Interviewer: A helical lysine on our target, a DUF5615 domain-containing protein from Actinomycetes, meets two aspartates of the starting antibody Fv.

The target is: MSAERLLLDEMFSPQLAQALHDDGFDVRAVAGDPSLAAASDVDVATWAARDGRRVLTENVRDYVPLVSALEPPLRLLLTSSRRYPRSRRNPAPLLKALTDWLGAGVDRGPIEWLP

The starting design is: VH: EVKLHQSGAELVNPGASVKISCKAPGYTFTSINTEWVKQRPGHGLEWIGEIFPLFGVTNYNEKFKDKATFTADTSSNTAYMQLSSLTSDDSAVYYCAKGFGRYWGQGTTVTVSS VL: DIELTQSPSSMYASLGERVTITCKASQDIDGDLNWFQQKPGKSPKTLIYHADNLLDGVPSRFSGSGSGQDYSLIISSLEFEDMGIYYCLQDDDAPYTFGGGTKLELK

In silico complex, binder last:
Amino acid sequence: MSAERLLLDEMFSPQLAQALHDDGFDVRAVAGDPSLAAASDVDVATWAARDGRRVLTENVRDYVPLVSALEPPLRLLLTSSRRYPRSRRNPAPLLKALTDWLGAGVDRGPIEWLP
Amino acid sequence: EVKLHQSGAELVNPGASVKISCKAPGYTFTSINTEWVKQRPGHGLEWIGEIFPLFGVTNYNEKFKDKATFTADTSSNTAYMQLSSLTSDDSAVYYCAKGFGRYWGQGTTVTVSS
Amino acid sequence: DIELTQSPSSMYASLGERVTITCKASQDIDGDLNWFQQKPGKSPKTLIYHADNLLDGVPSRFSGSGSGQDYSLIISSLEFEDMGIYYCLQDDDAPYTFGGGTKLELK
């Protein structure tokens, strides 16, 4: 079982977080959290870093600079919709990739790509 | 470890239908995919398809799209596969799996009589 | 459909022996290869997912390796309980497909 705790940025559906949670992983979504509704990327990153959560995002441009800019440092899991579509009509690729990633339980750096 | 519970063996006539159930003990399964697999002696294993109940999505192997129908009942944490228009080629052991293969059922033997 | 060619189809090995089973895919499957074991009259048991990740509760003598089209399951020191049939399964592209199996028997 992975020690990783994820926060899905606002682009990811709350159903994705629910599915992973039901499979025993500690995953939350910005989209499904009223306290994070309308939060800026900096606010999301700050909250995640302080709560010990790695942020899943496609937004390299806005999130990567925050990794060393925050205390405690931000941790990221990067992906793209080209490789893993976010569509609720095709959940298998992304859900499988995240399940595999979270289940592996290996040492990870501050910036990782979803393989 | 944790095993999924499938409904019992079926002996059925050609042309009939059968519905196989798959339930996880003590888990909420509605968010986890359920996959279905056919095993016949001498024919190996064949993936029939999968259902993602939380997303309302089913994916069928084209070979089985006119044979199998997947449903799920979220209130009872049970997934179902119905096989229709049964022939002797449908005699097999059928397995369900959940969580991308993390949990497997015990199998359900379907025998289509002559 | 992606074809998986498992080798060997069957083998005999002694207790304590290192066993290697291979699975070759007809195209690059990006590490989306799983290994499972099935004992006679029993349900399948997944051992390895995504090429080299050991499922919780699987003995550490099992390991997986490979990338692209070529994958291996390794048992570092064979034990009596490891008898059975081993299958690879690709879940890169639907329809998902299985290898033909490798029957492992003790000498």

How do we judge an edit?

Designer: Each mutant is compared with the template, the best design so far. Structures and outcomes alike come from prediction, not measurement. H: and L: mark the antibody's heavy and light chains, target residues have no prefix, and numbering is sequential along each chain.

Interviewer: Predict the outcome of H:I32T/L:Y49F on complex formation.

Designer: H:I32 rests against D23, while L:Y49 touches D100 and G103 and hydrogen-bonds to the backbone of G103 and A104. Complex formation is predicted to be favoured. The threonine touches A19 and hydrogen-bonds to D23, and the phenylalanine lies against D100, G103 and A104. Either edit could be responsible, and both enter the template.

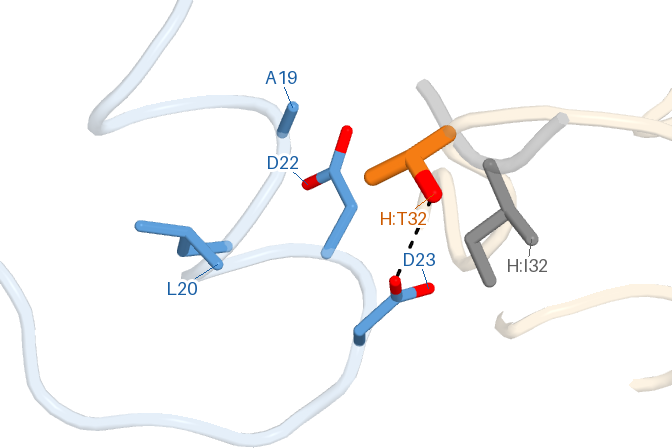
H:I32T is shown near A19, L20, D22 and D23, with the old side chain gray, the new one orange and target residues blue. Each close-up shows one of several predicted models, with close polar atoms joined by dashes; the text goes by what most predictions agree on, which may be fewer bonds.

Interviewer: Should I expect H:G99L to boost binding?

Designer: This CDR-H3 glycine only grazes D23 and T99. Yes, a boost is predicted. Leucine packs against D23, plausibly filling empty space. Nearby, H:S31 takes over the hydrogen bond to D23 from H:T32, and H:F55 reaches L16. The edit is kept.

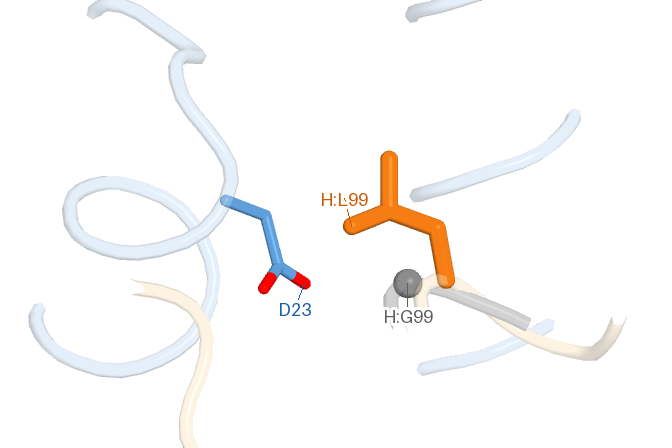
H:G99L is shown beside D23.

Interviewer: Characterise the binding outcome of H:V57A.

Designer: H:V57, in CDR-H2, sits against R89 and P91. The prediction is impaired binding. Alanine keeps R89 but loses P91, probably because it is too short to span both. Valine stays.

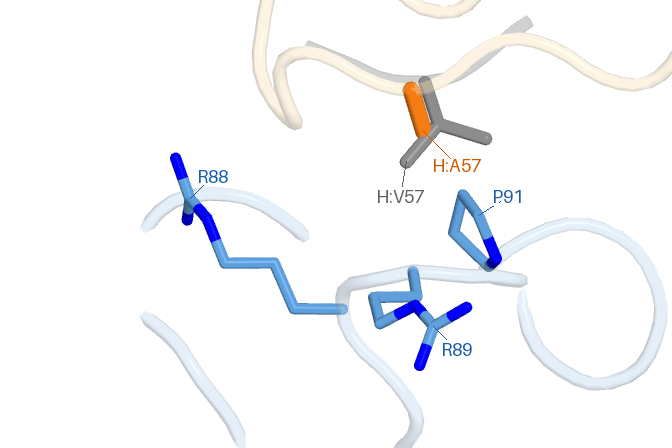
H:V57A is shown with R88, R89 and P91.

Interviewer: What would H:V57M do to complex formation?

Designer: It replaces the same valine against R89 and P91. Complex formation is predicted to be strongly disfavoured. Methionine touches N90 and P91 but leaves R89, and H:F55 loses L16. With both a shorter and a longer side chain faring worse, this spot seems to suit valine's compact, branched shape.

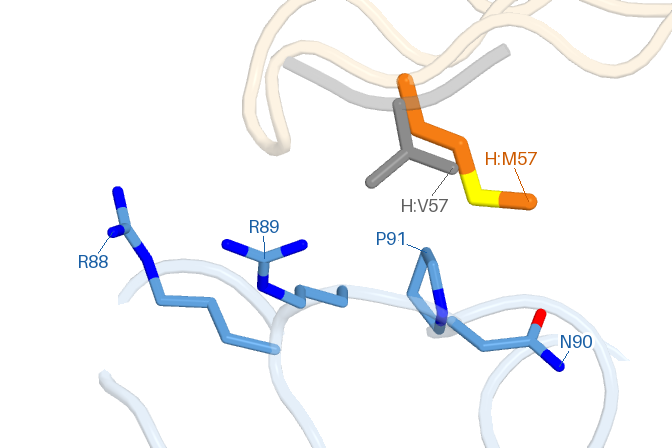
H:V57M is shown with R88, R89, N90 and P91.

Interviewer: Should I expect a boost from H:S31R?

Designer: H:S31, in CDR-H1, hydrogen-bonds to D23 and pairs backbone to backbone with D22. No, expect a steep decline. The mutant cannot be placed reliably on the target, so its contacts are unknown. Arginine's charge complements the aspartates, but it may be too bulky for so close an approach.

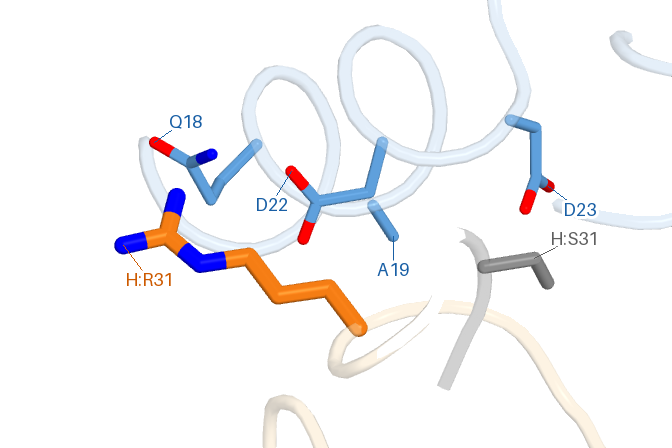
H:S31R is laid onto the template's pose near Q18, A19, D22 and D23.

Interviewer: How would you characterise H:T32I/L:Y96W?

Designer: H:T32 now has no stable contact with the target, and L:Y96, in CDR-L3, just brushes A92. Improved binding is predicted. Neither the restored isoleucine nor the tryptophan holds a steady contact, so the contacts don't explain the gain. Both edits are carried forward.

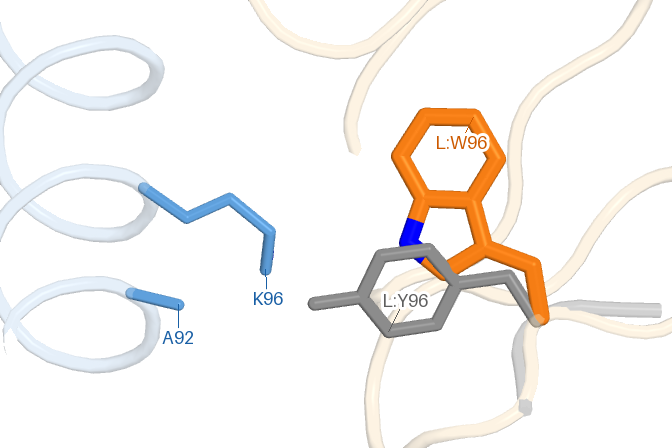
L:Y96W is shown with A92 and K96.

Interviewer: Predict how H:L54P affects complex formation.

Designer: H:L54, in CDR-H2, leans on the helical residues Q18 and A19. Complex formation is predicted to be heavily disfavoured, with no dependable binding pose. Proline has less reach and restricts the backbone, so it may both remove that packing and distort the loop.

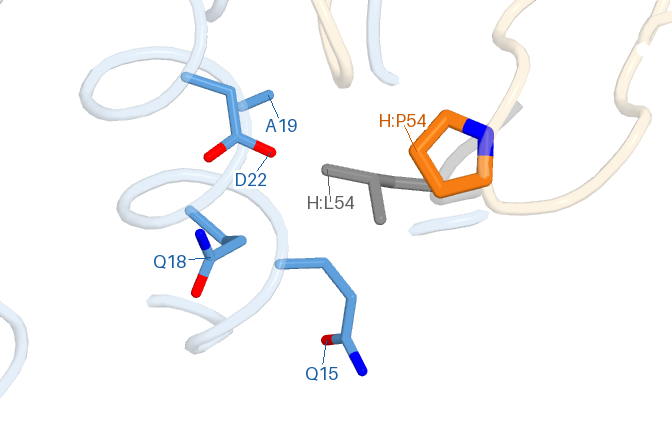
H:L54P is laid onto the template's pose near Q15, Q18, A19 and D22.

Interviewer: Would L:F49Y/L:N53R boost binding?

Designer: The framework residue L:F49 covers D100, G103 and A104, and L:N53, in CDR-L2, touches A104. No, a decline is expected. Tyrosine regains its hydrogen bonds to the backbone of G103 and A104 but packs only against G103, while arginine still touches A104. This pair alone can't show which edit is costly, and neither is kept.

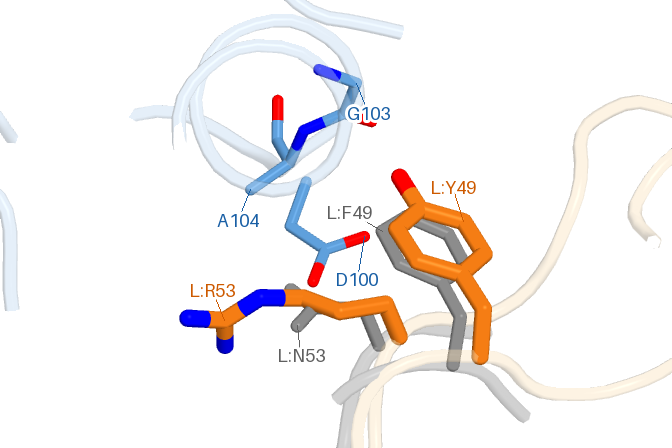
L:F49Y/L:N53R is shown with D100, G103 and A104.

Interviewer: Characterise binding for H:T30E/H:V57T.

Designer: H:T30, in CDR-H1, hydrogen-bonds to the backbone of D22, and H:V57 contacts R89 and P91. Binding is predicted to be severely impaired, and no trustworthy pose emerges. Glutamate could be repelled by D22, while threonine keeps valine's shape but makes a nonpolar contact more polar. Either or both may be at fault.

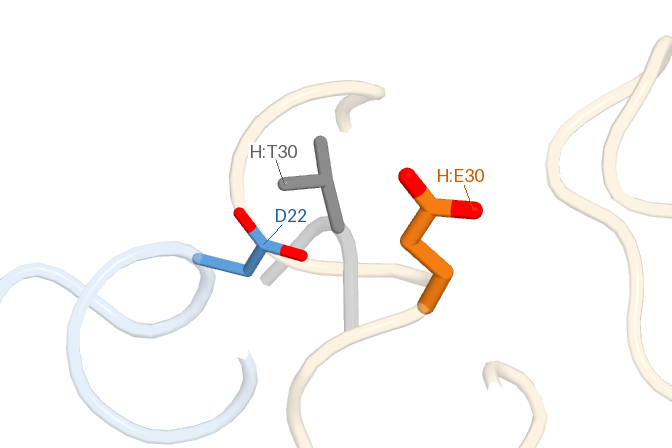
H:T30E is laid onto the template's pose beside D22.

Interviewer: What do you predict for complex formation with H:R102Q/L:F49M?

Designer: In the template, H:R102 of CDR-H3 forms a salt bridge with D100, rests on T99 and hydrogen-bonds to its backbone. L:F49 covers D100, G103 and A104. Complex formation is predicted to be strongly disfavoured. Glutamine merely skims T99, methionine hardly reaches D100, and L:H50 loses D100 too. Removing the charge and the ring together appears to loosen this whole patch.

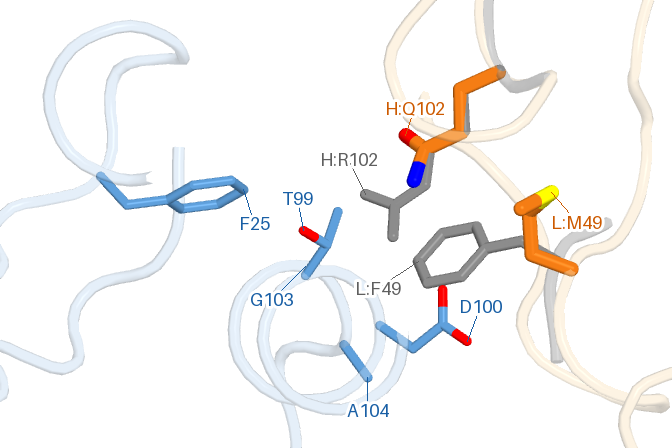
H:R102Q/L:F49M is shown with F25, T99, D100, G103 and A104.

Interviewer: Should I expect H:N33D/L:D91S to boost binding?

Designer: H:N33, in CDR-H1, lightly touches A19, D23 and L95, while L:D91, in CDR-L3, forms a salt bridge with K96. No, expect a large decline. Serine keeps a hydrogen bond to K96 without the charge pairing, and the new aspartate finds no steady partner. H:I32 gains contacts, but H:T30, H:F55 and H:L99 lose some. The missing salt bridge and an added negative charge near D23 are both plausible causes.

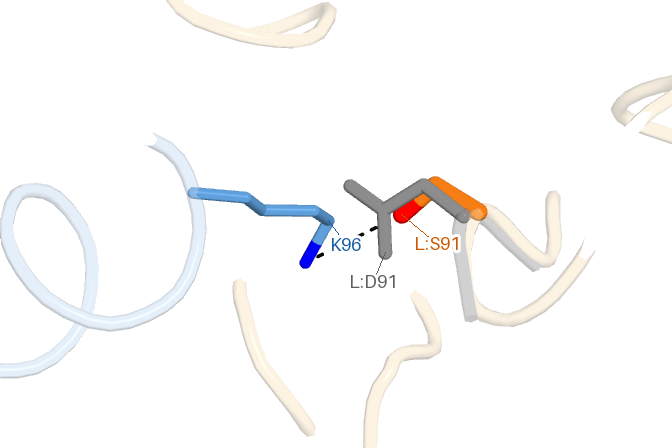
L:D91S is shown beside K96.

Interviewer: Describe the binding outcome of H:F55D/H:L99E.

Designer: H:F55, in CDR-H2, nestles among Q15, L16, R88 and P91, and H:L99 now contacts D23, F25 and T99. Greatly impaired binding is predicted, with the antibody's placement uncertain. Both edits put charge where hydrophobic side chains pack. Burying a carboxylate is costly, and the glutamate may also repel D23, though the two edits can't be separated.

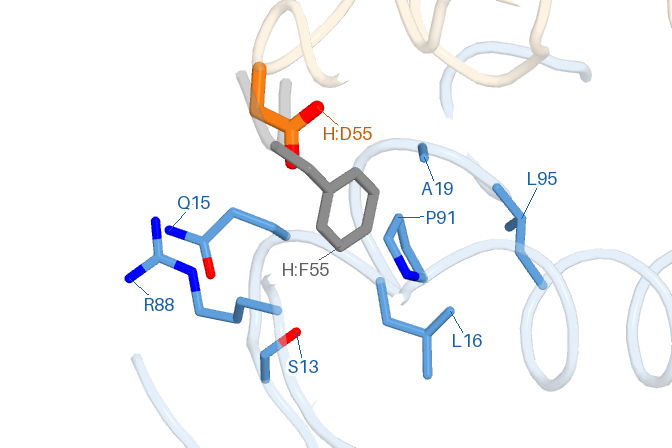
H:F55D is laid onto the template's pose among S13, Q15, L16, A19, R88, P91 and L95.

Interviewer: Predict the effect of L:N53R alone on complex formation.

Designer: L:N53 touches A104. Complex formation is predicted to be strongly disfavoured. Arginine keeps that contact, but L:F49 loses its own with A104, suggesting that the longer side chain crowds the ring. The earlier pairing with L:F49Y fares less badly, so arginine could account for that decline, with tyrosine perhaps tolerating it better.

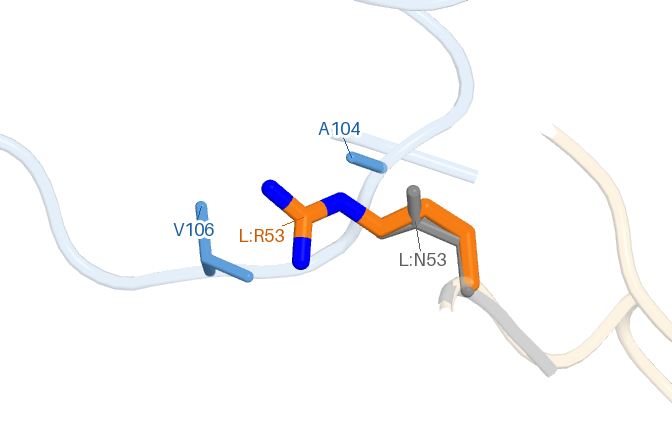
L:N53R is shown with A104 and V106.

Interviewer: Is a boost likely from L:F49S?

Designer: The ring lies across D100, G103 and A104. No, a sharp decline is predicted, and the pose is unresolved. Serine is probably too small to cover this helix end, where the broad face of phenylalanine or tyrosine makes contact.

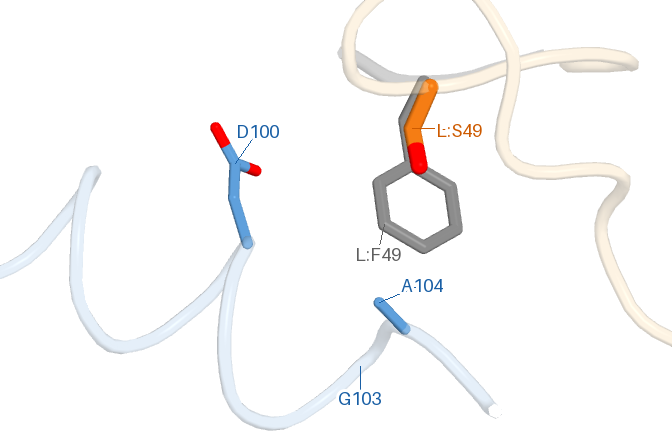
L:F49S is laid onto the template's pose near D100, G103 and A104.

Interviewer: Characterise the binding outcome of H:F100P.

Designer: H:F100, in CDR-H3, presses against L95, K96 and T99 on one helix. Binding is predicted to be severely impaired. Proline makes no lasting contact, H:L99 loses F25, and H:T30 loses its backbone pairing with D22. A new salt bridge from H:K98 to D23 doesn't compensate. Both the missing ring and an altered loop shape probably contribute.

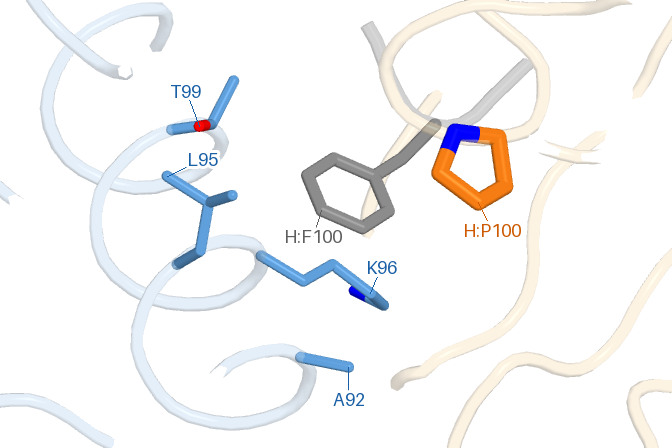
H:F100P is shown with A92, L95, K96 and T99.

Interviewer: Which design comes out best overall?

Designer: The one carrying H:G99L/L:Y49F/L:Y96W, with H:I32 back as it starts. Its predicted binding is far better than the starting design's, and its interface is modelled with confidence.

Its sequence is: VH: EVKLHQSGAELVNPGASVKISCKAPGYTFTSINTEWVKQRPGHGLEWIGEIFPLFGVTNYNEKFKDKATFTADTSSNTAYMQLSSLTSDDSAVYYCAKLFGRYWGQGTTVTVSS VL: DIELTQSPSSMYASLGERVTITCKASQDIDGDLNWFQQKPGKSPKTLIFHADNLLDGVPSRFSGSGSGQDYSLIISSLEFEDMGIYYCLQDDDAPWTFGGGTKLELK

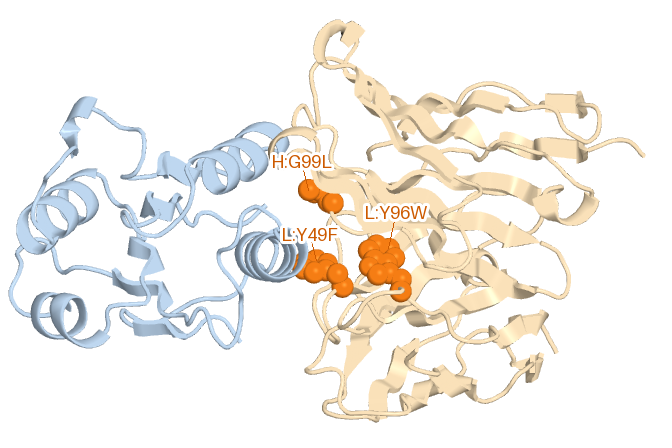
The final complex is shown with the target pale blue, the binder pale orange and side chains that differ from the start as orange spheres.

Interviewer: What does this target want from a binder?

Designer: The predictions favour well-fitted hydrophobic side chains across its helices. H:F52, H:L54 and H:F55 cover the surface around A19 and P91, a compact H:V57 spans R89 and P91, and H:F100 lies on L95, K96 and T99. H:L99, beside D23, is the only gain traced to a single edit. An aromatic ring such as L:F49 suits the helix end at G103, and L:W96 belongs to the best design without a clear contact role.

Around that packing, the favoured design pairs charges: L:D32 and L:D91 with K96, L:D30 with R83, and H:R102 with D100. The small polar residues H:T30 and H:S31 supply hydrogen bonds to D22 and D23.

The predictions argue against proline in place of H:L54 or H:F100, arginine in place of H:S31 or L:N53, shrinking L:F49 and resizing H:V57. Less certainly, since the evidence comes from paired edits, they also discourage removing salt bridges and adding acidic residues in the hydrophobic patch or near D22 and D23.